A protein surface that mixes greasy side chains with charged ones asks two things of a binder: cover the hydrocarbon, and find partners for the polar groups that lose their water along the way. The target here, a cation efflux protein cytoplasmic domain-containing protein from Microbacterium, offered such a surface, spread over helices, a loop and a strand. The binder was a nanobody of 120 residues.

Target sequence: MSGSASKHDLDLIMDAVLGCSDVEKLISLKTFQIADDELLVAVKIALPAEKTVRDVADVIGEIDGQIRKTVPAARAIYIQPDIYRPSLDPEPSTDVFVLKSED

Starting nanobody: EVQLLESGGGEVQPGGSLRLSCAASGFTFSGGTMSWYRQAPGKQREWVSVIASSGSTNYAESVKGRFTISRDNAKNTLYLQMSSLRAEDTAVYYCAKKSIGSDGSFYRYWGQGTLVTVKP

Structure prediction before any mutation:
């Protein structure tokens, strides 16, 4: 019995977070095996400051639901929202445009 | 280096169908989370659909039941099957690869887009 989730389960949890368009940053992801078939999942995510309480609740519900669907052992899921605060220095681009190649 | 090349856009009547393709290279496609976004004239780019490396999919509420995202890992190609098209679906559609940086920030690689026009 390990103290954390398998790589397969971690990948599925990460997929659930990456699949949500409103999340800007994964601040932390921690997992603990609390019983043979029971995994605790704690996620802290950053969202844009302009999102409403309803938007945040919807995001949390979506991630929670997807984790439960794909990782049946994840019966204790805690998702903590935070506000995304980009650097005060000139902001590095978080998007990369790839030019279409016409070779 | 990540390259994303969209195709399949065009003009279509309301109620019509189109299939968009995105040829991808420069990364292990089967391990990537892939998305479609769209941008209508004068509006901000909005998310349309996502497909995870696991095959799990999700859709914006405005397109659920009408659009289907899929991937062909053997051909390194992402697809968007669009049906029951409406005037509000007119936009430039972008293929995107979502990645996570070492500091946990999410970022996206974008293609140049393909135009879809639904004429009234």
């Amino acid at each position: 019995m390990s103290g954390s989730a398998s790589k397969h389960d971690l990948d599925l949890i990460m997929d659930a977070v990456l699949g949500c368009s409103d999340v800007e940053k994964l601040i932390s992801l921690k997992t603990f095996q609390i019983a043979d078939d029971e995994l605790l999942v704690a996620v802290k995510i950053a969202l844009p400051a302009e999102k409403t309480v309803r938007d945040v609740a919807d995001v949390i519900g979506e991630i929670d639901g997807q984790i439960r669907k794909t990782v049946p052992a994840a019966r204790a899921i805690y998702i903590q929202p935070d506000i995304y605060r980009p650097s005060l220095d000139p902001e590095p681009s978080t998007d990369v445009f790839v030019l279409k190649s016409e070779d | 280096e990540v390259q994303l090349l969209e195709s399949g856009g065009g003009e279509v009547q309301p109620g019509g169908s189109l299939r968009l393709s995105c040829a991808a290279s420069g990364f292990t496609f089967s391990g990537g989370t892939m998305s479609w976004y769209r941008q209508a004239p004068g509006k901000q780019r909005e998310w349309v659909s996502v497909i995870a490396s696991s095959g799990s999919t999700n859709y914006a509420e405005s397109v659920k039941g009408r659009f289907t995202i899929s991937r062909d890992n053997a051909k390194n190609t992402l697809y968007l099957q669009m049906s029951s098209l409406r005037a509000e679906d007119t936009a430039v559609y972008y293929c995107a690869k979502k990645s996570i940086g070492s500091d946990g920030s999410f970022y996206r690689y974008w293609g140049q887009g393909t135009l879809v026009t639904v004429k009234p």

All structures and binding changes described here were computed predictions, not laboratory observations. Each mutant was built on the best design so far, called the reference, and compared with it. Residues are numbered sequentially along each chain, without an antibody numbering scheme.

The first mutant combined N to Y at position 58, in CDR2, with Y to T at position 107, in CDR3. With both in place, the binder was predicted to underperform the starting reference. Its N58 had made a hydrogen bond to the target's E62, while its Y107 had only grazed the target's T94. The mutant could not be placed reliably on the target, so neither substitution could be singled out.

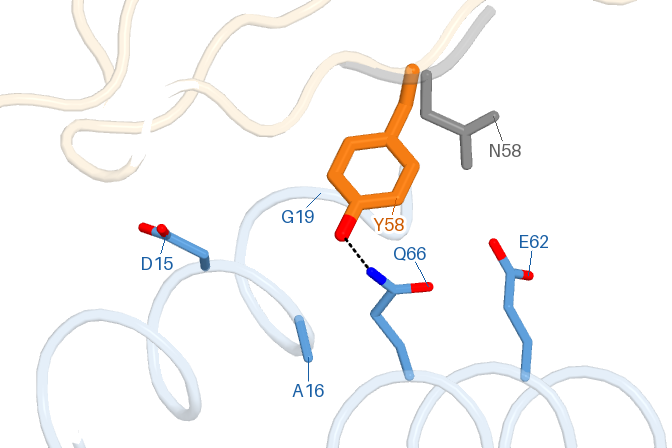
N to Y at position 58, with the old side chain in gray, the new one in orange, and target residues D15, A16, G19, E62 and Q66 in blue. The close-ups each come from a single predicted structure, whose polar contacts are dashed; the text goes by what most predictions agree on, which may be fewer bonds.

F to D at position 106, in CDR3, seemed unfavorable to computed binding. The phenylalanine had rested against the target's V17, L18 and V23 through L26, and its backbone had paired with that of E24. No trustworthy structure emerged for the mutant, but a small, charged aspartate was probably a poor fit for so much hydrocarbon.

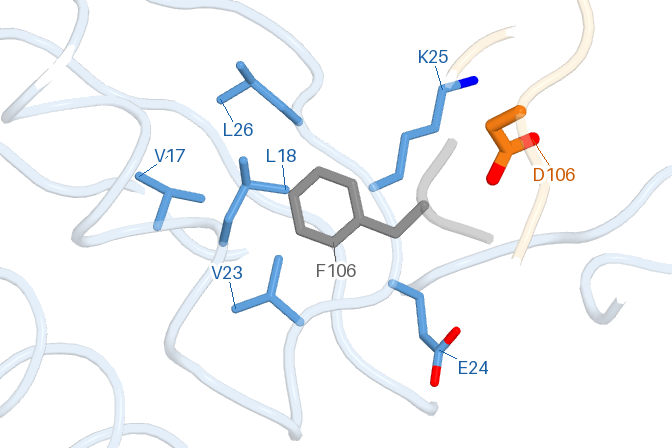
F to D at position 106, laid onto the earlier design's pose, near target residues V17, L18 and V23 through L26.

Against the reference, Y to H at position 107 was predicted to leave the nanobody a poorer binder. The tyrosine had made only glancing contact with the target's T94, and the mutant's placement was uncertain, so the contacts did not explain the loss.

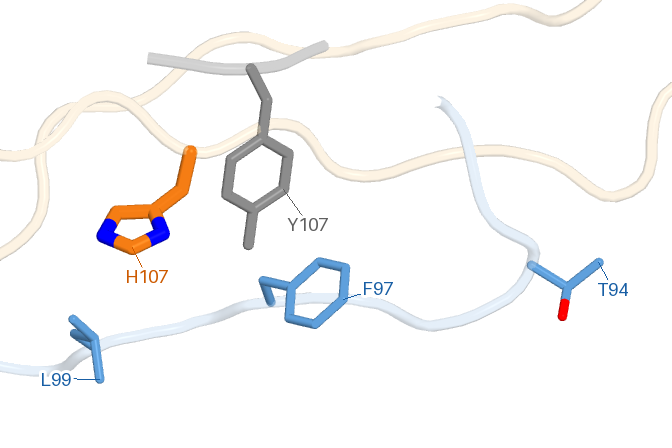
Y to H at position 107, with target residues T94, F97 and L99.

For the mutant with F to I at position 106 and R to H at position 108, modelled binding was on par with the reference, which was kept. In a shifted pose, isoleucine still met the target's L18, V23, E24 and K25, but lost V17, L26 and the backbone bond to E24. Histidine gave up the arginine's salt bridge to the target's D95, while the binder's I100 gained contact with the target's L18. A smaller hydrophobic residue at 106 thus looked tolerable in this combination.

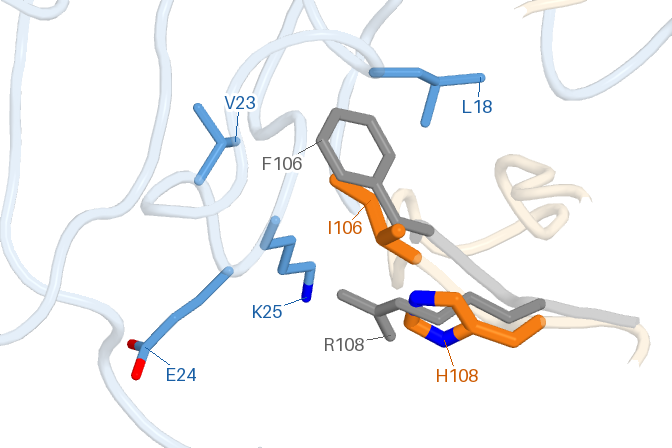
F to I at position 106 and R to H at position 108, with the old binder laid onto the new pose near target residues L18, V23, E24 and K25.

With T to Y at position 33, in CDR1, and D to E at position 103, in CDR3, the binder was expected to fall short of the reference. T33 had leaned on the target's L18, and D103 had skimmed the target's K25 and L26. Tyrosine may have been too bulky, but without a dependable pose or separate mutants, that remained a guess.

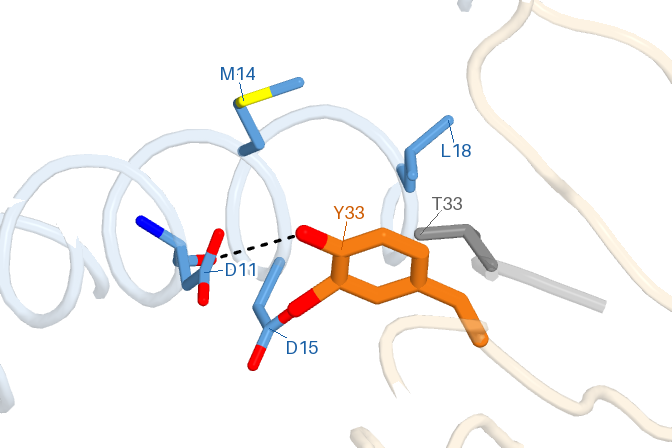
T to Y at position 33, with target residues D11, M14, D15 and L18.

A to W at position 52, in CDR2, appeared highly favorable to predicted binding. Alanine had reached only the target's D15. Tryptophan spread across D15, A16, G19, E62 and Q66 and hydrogen-bonded to the backbone of A16, while the binder's S56 gained a bond to the target's K69. The target's small A16 and G19 plausibly left room for a broad ring, whose NH could serve a backbone carbonyl. This mutant became the reference.

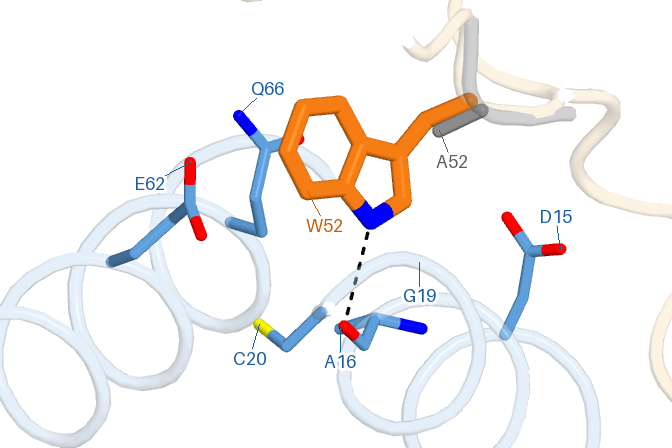
A to W at position 52, with the old binder laid onto the new pose near target residues D15, A16, G19, E62 and Q66.

Against this new reference, W to H at position 52 was predicted to give a poorer binder. Histidine hydrogen-bonded to the target's D15 but lost the contact with E62 and the bond to A16. The pose moved, and the binder's T33 and N58 lost hydrogen bonds too. The smaller ring apparently could not span the same site.

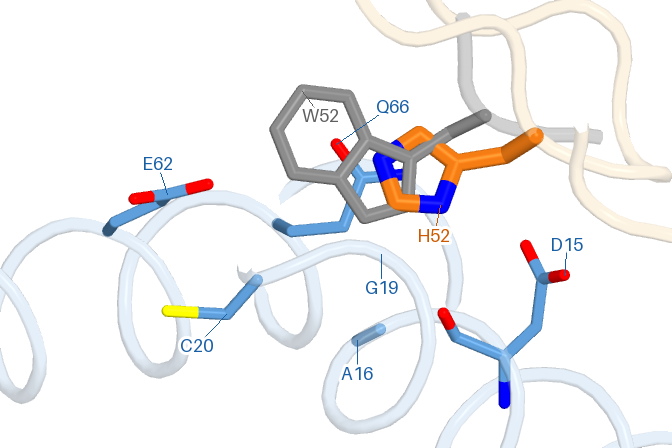
W to H at position 52, with target residues D15, A16, G19, E62 and Q66.

Next came S to P at position 53, also in CDR2, whose computed binding was far weaker than that of the reference. Serine had held the target's D15 through both backbone and side chain, whereas proline made no lasting contact. Proline has neither a backbone NH nor a hydroxyl, which likely explained the damage. The binder also shifted, and its W52 lost the bond to the target's A16.

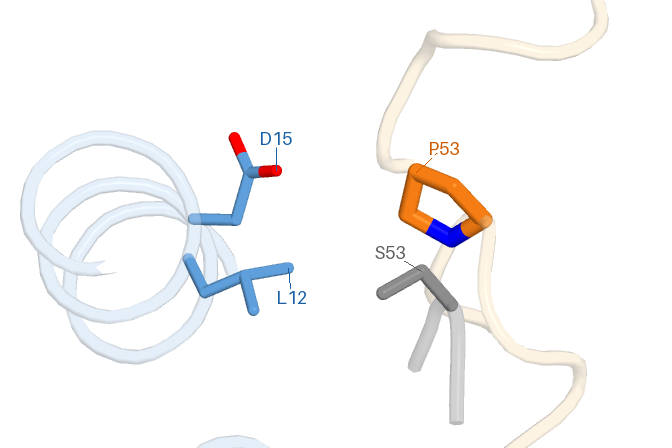
S to P at position 53, with target residues L12 and D15.

With W to Y at position 52, the binder was modelled as underperforming the reference. Tyrosine still covered the target's D15, A16, G19 and Q66, but, like histidine, it missed E62 and the bond to the A16 backbone. An aromatic ring alone did not seem sufficient.

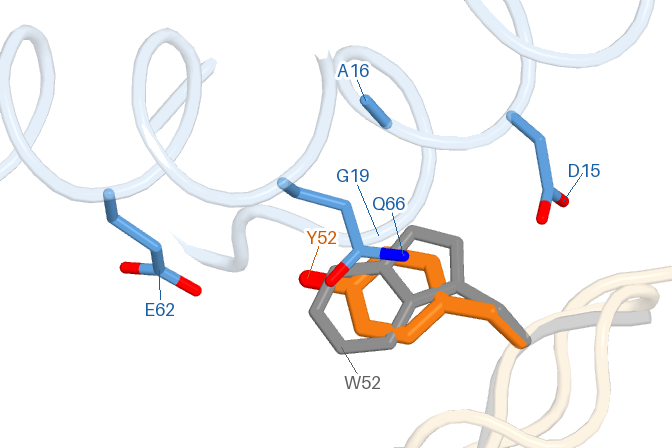
W to Y at position 52, with the old binder laid onto the new pose near target residues D15, A16, G19, E62 and Q66.

Pairing W to Y at position 52 with S to W at position 105, in CDR3, seemed very unfavorable to predicted binding. Where serine had hardly met the target, W105 lay against its E24, K25, Y84, E91, P92 and T94. Yet Y52 again lacked the bond to the target's A16, and the binder's V50, N58 and R108 lost their respective interactions with the target's G19, E62 and E24. Added contact in one place did not appear to offset losses elsewhere.

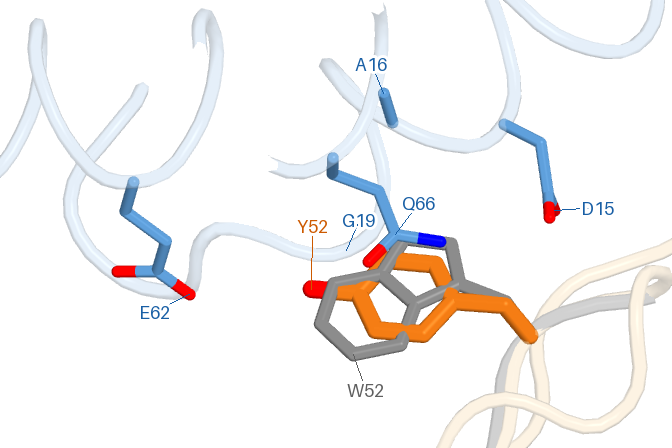
W to Y at position 52 in the double mutant, with the old binder laid onto the new pose near target residues D15, A16, G19, E62 and Q66.

Together, N to Y at position 58 and F to Y at position 106 were predicted to make a far poorer binder than the reference. One removed the amide that bonded to the target's E62, and the other added a hydroxyl to the ring facing the target's V17, L18 and V23. Either could have been costly, but no reliable pose was available to show how.

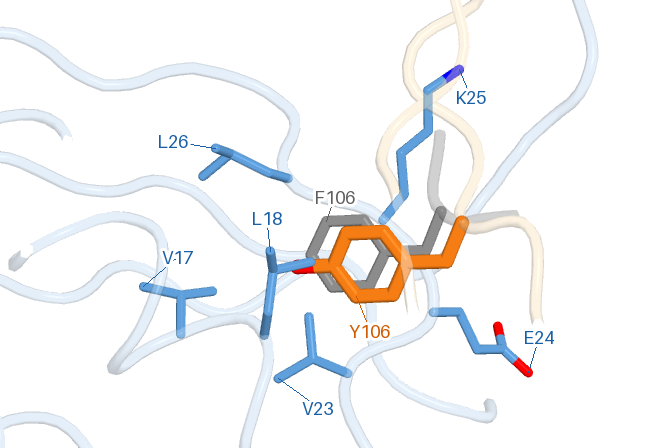
F to Y at position 106, with target residues V17, L18 and V23 through L26.

The mutant carrying S to Y at position 54, in CDR2, and F to L at position 106 had expected binding about level with the reference, and was not carried forward. Y54 turned a marginal contact into packing against the target's A16 and T70 and a hydrogen bond to Q66. L106 kept the target's L18, V23 and E24 but let go of V17, K25 and L26. A gain and a loss may have cancelled.

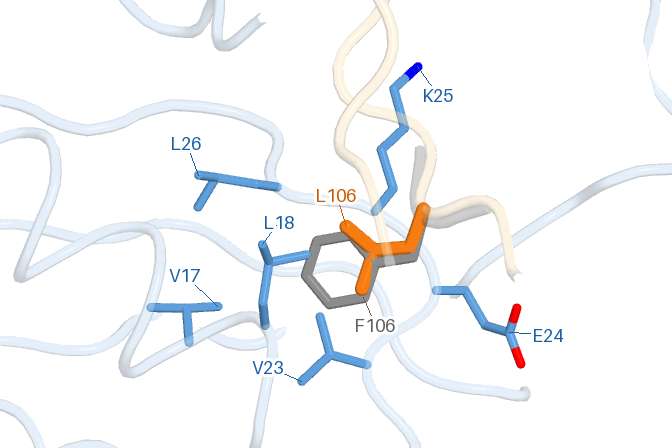
F to L at position 106, with target residues V17, L18 and V23 through L26.

With T to S at position 33 and S to Y at position 53, the nanobody was predicted to outbind the reference. The pose adjusted, and both positions kept their backbone bonds to the target's D15. S33 traded threonine's packing for a side-chain bond to D15, while Y53 gave up such a bond and settled against the target's L12. The pair may have worked by covering a leucine while keeping the aspartate satisfied, though neither was tested alone. Both joined W52 in the new reference.

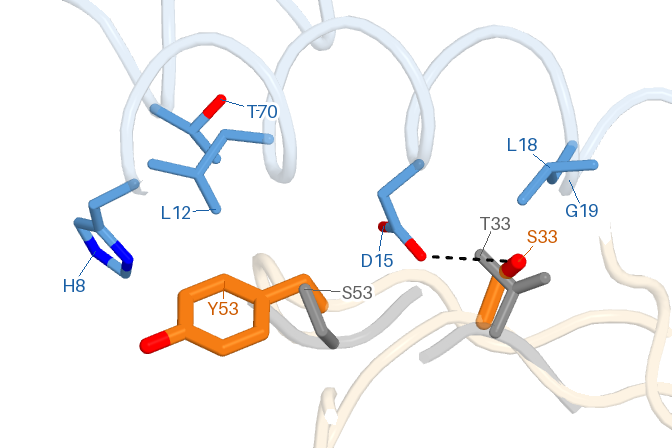
T to S at position 33 and S to Y at position 53, with target residues H8, L12, D15, L18, G19 and T70.

Placed in that reference, S to Q at position 56, in CDR2, seemed unfavorable to modelled binding. Serine had hydrogen-bonded to the target's Q66 and K69, whereas glutamine merely lay against them. The longer side chain may have nudged the binder out of position, since the pose changed and its G104 lost the backbone bond to the target's L26.

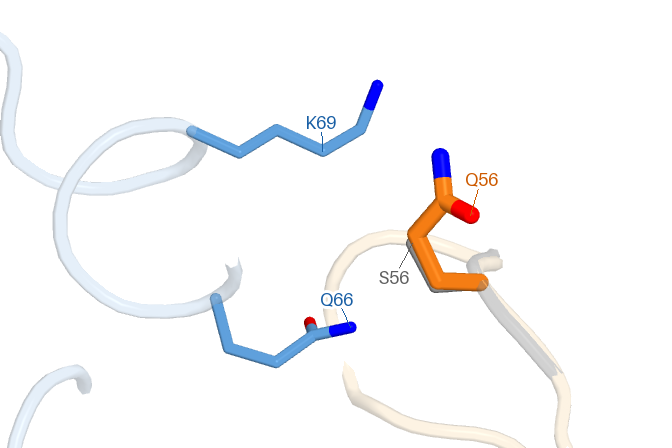
S to Q at position 56, with the old binder laid onto the new pose near target residues Q66 and K69.

Y to Q at position 53 together with S to D at position 105 was predicted to leave a poorer binder than the reference. In a shifted pose, Q53 kept the backbone bond to the target's D15 but no longer covered L12, and D105 formed a salt bridge with the target's K25. Surface salt bridges compete with water, and this one may not have repaid the lost hydrophobic contact.

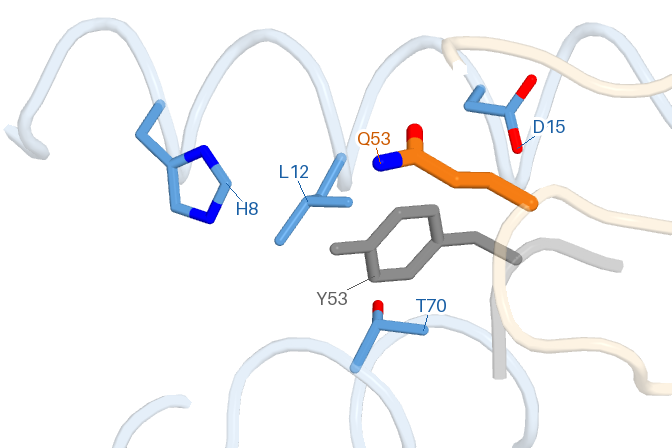
Y to Q at position 53, with target residues H8, L12, D15 and T70.

For S to E at position 54 combined with F to L at position 106, computed binding was far weaker than that of the reference. The pose moved, and E54 touched the target's T70 in place of serine's bond to Q66 and contact with K69. L106 retained only the target's V23, E24 and K25. Leucine had been tolerated alongside Y54, which cast suspicion on glutamate, but the reference had also changed since then.

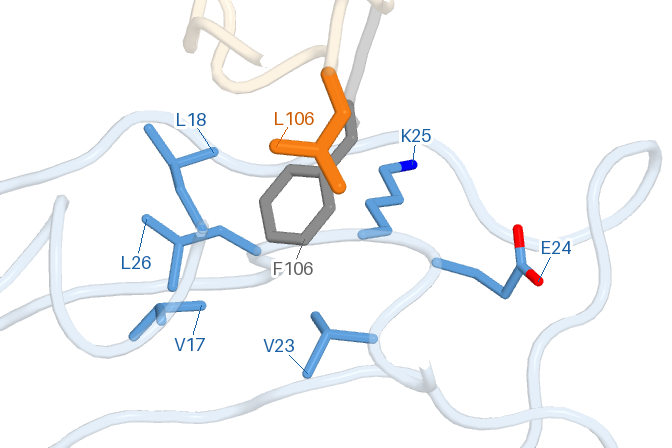
F to L at position 106, beside target residues V17, L18 and V23 through L26.

With F to H at position 29, in CDR1, the binder was expected to underperform the reference. Phenylalanine had lain along the target's D11, L12 and D15, while histidine found no stable contact. The more polar ring was probably less suited to covering that stretch of helix.

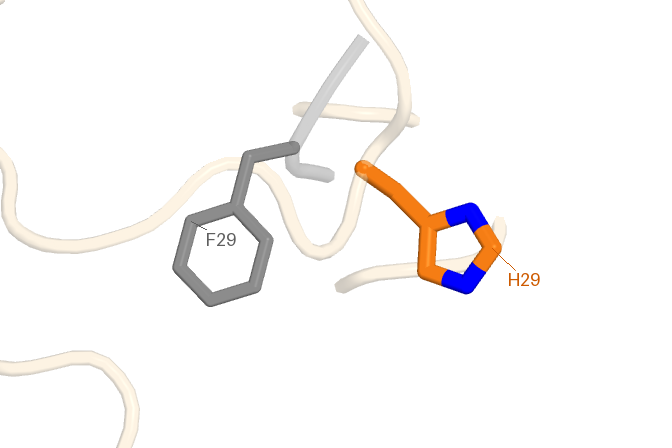
F to H at position 29, with the old binder laid onto the new pose and no target residue close enough to be drawn.

F to V at position 29 with G to L at position 32 also seemed unfavorable to predicted binding. Valine made no consistent contact, and L32, like the glycine before it, only brushed the target's D15. The shifted pose let the binder's S33 bond to the target's G19 backbone and the binder's Y109 meet the target's V96, apparently without making up the difference. Position 29 may have needed reach as well as hydrophobicity.

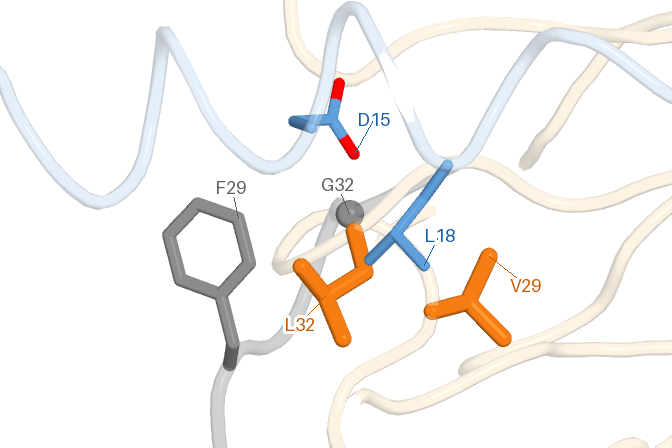
F to V at position 29 and G to L at position 32, with the old binder laid onto the new pose near target residues D15 and L18.

Against the reference that now held S33 and Y53, W to Y at position 52 was predicted to give a far poorer binder. Tyrosine hydrogen-bonded to the target's E62 this time, but the bond to the A16 backbone was again absent. The binder's N58 and S56 also lost their bonds to the target's E62 and K69, suggesting that tryptophan helped position its neighbors.

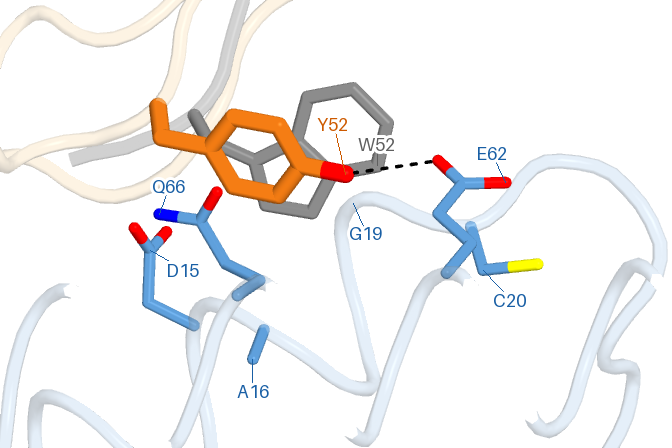
W to Y at position 52, with target residues D15, A16, G19, C20, E62 and Q66.

The best design overall carried T to S at position 33, A to W at position 52 and S to Y at position 53. It was predicted to bind far better than the starting nanobody, and its interface was modelled with confidence.

Final sequence: EVQLLESGGGEVQPGGSLRLSCAASGFTFSGGSMSWYRQAPGKQREWVSVIWYSGSTNYAESVKGRFTISRDNAKNTLYLQMSSLRAEDTAVYYCAKKSIGSDGSFYRYWGQGTLVTVKP

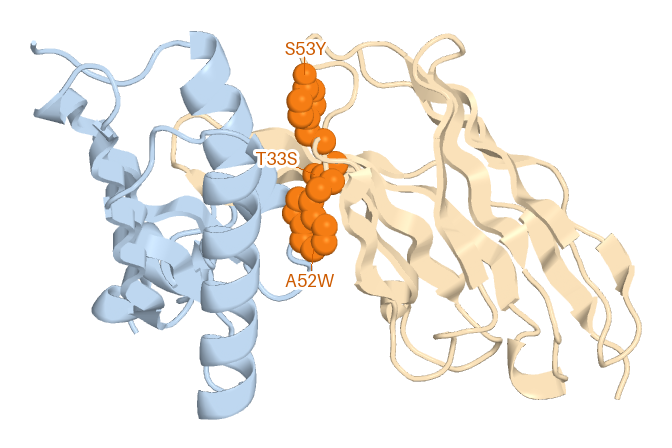
The whole final complex, with the target in pale blue, the binder in pale orange, and the side chains that differ from the start as orange spheres.

Above all, the predictions favored tryptophan at binder position 52, lying over the target's A16 and G19, reaching E62 and Q66, and bonding to the A16 backbone. Around it, they favored hydrogen-bond donors for the target's D15 and aromatic cover for its L12, supplied by the binder's F29 and the pair of S33 and Y53. Small polar side chains at binder positions 54, 56 and 58 suited the target's Q66, K69 and E62.

In CDR3, the favored design set hydrophobic I100 and F106 against the target's patch around L18 and L26. The binder's K98 and G104 bonded to the target's backbone, and its R108 paired with the target's E24. Isoleucine or leucine at 106 was tolerated in some combinations, but neither came with a predicted gain.

The predictions argued against smaller rings at 52, proline at 53, glutamine at 56, aspartate at 106, and histidine at 29 or 107. Glutamate at 54 and tyrosine at 58 were also suspect, though tested only in pairs. What they favored for this target was broad rings over its small or greasy residues, with compact hydrogen-bonding groups for the polar residues alongside.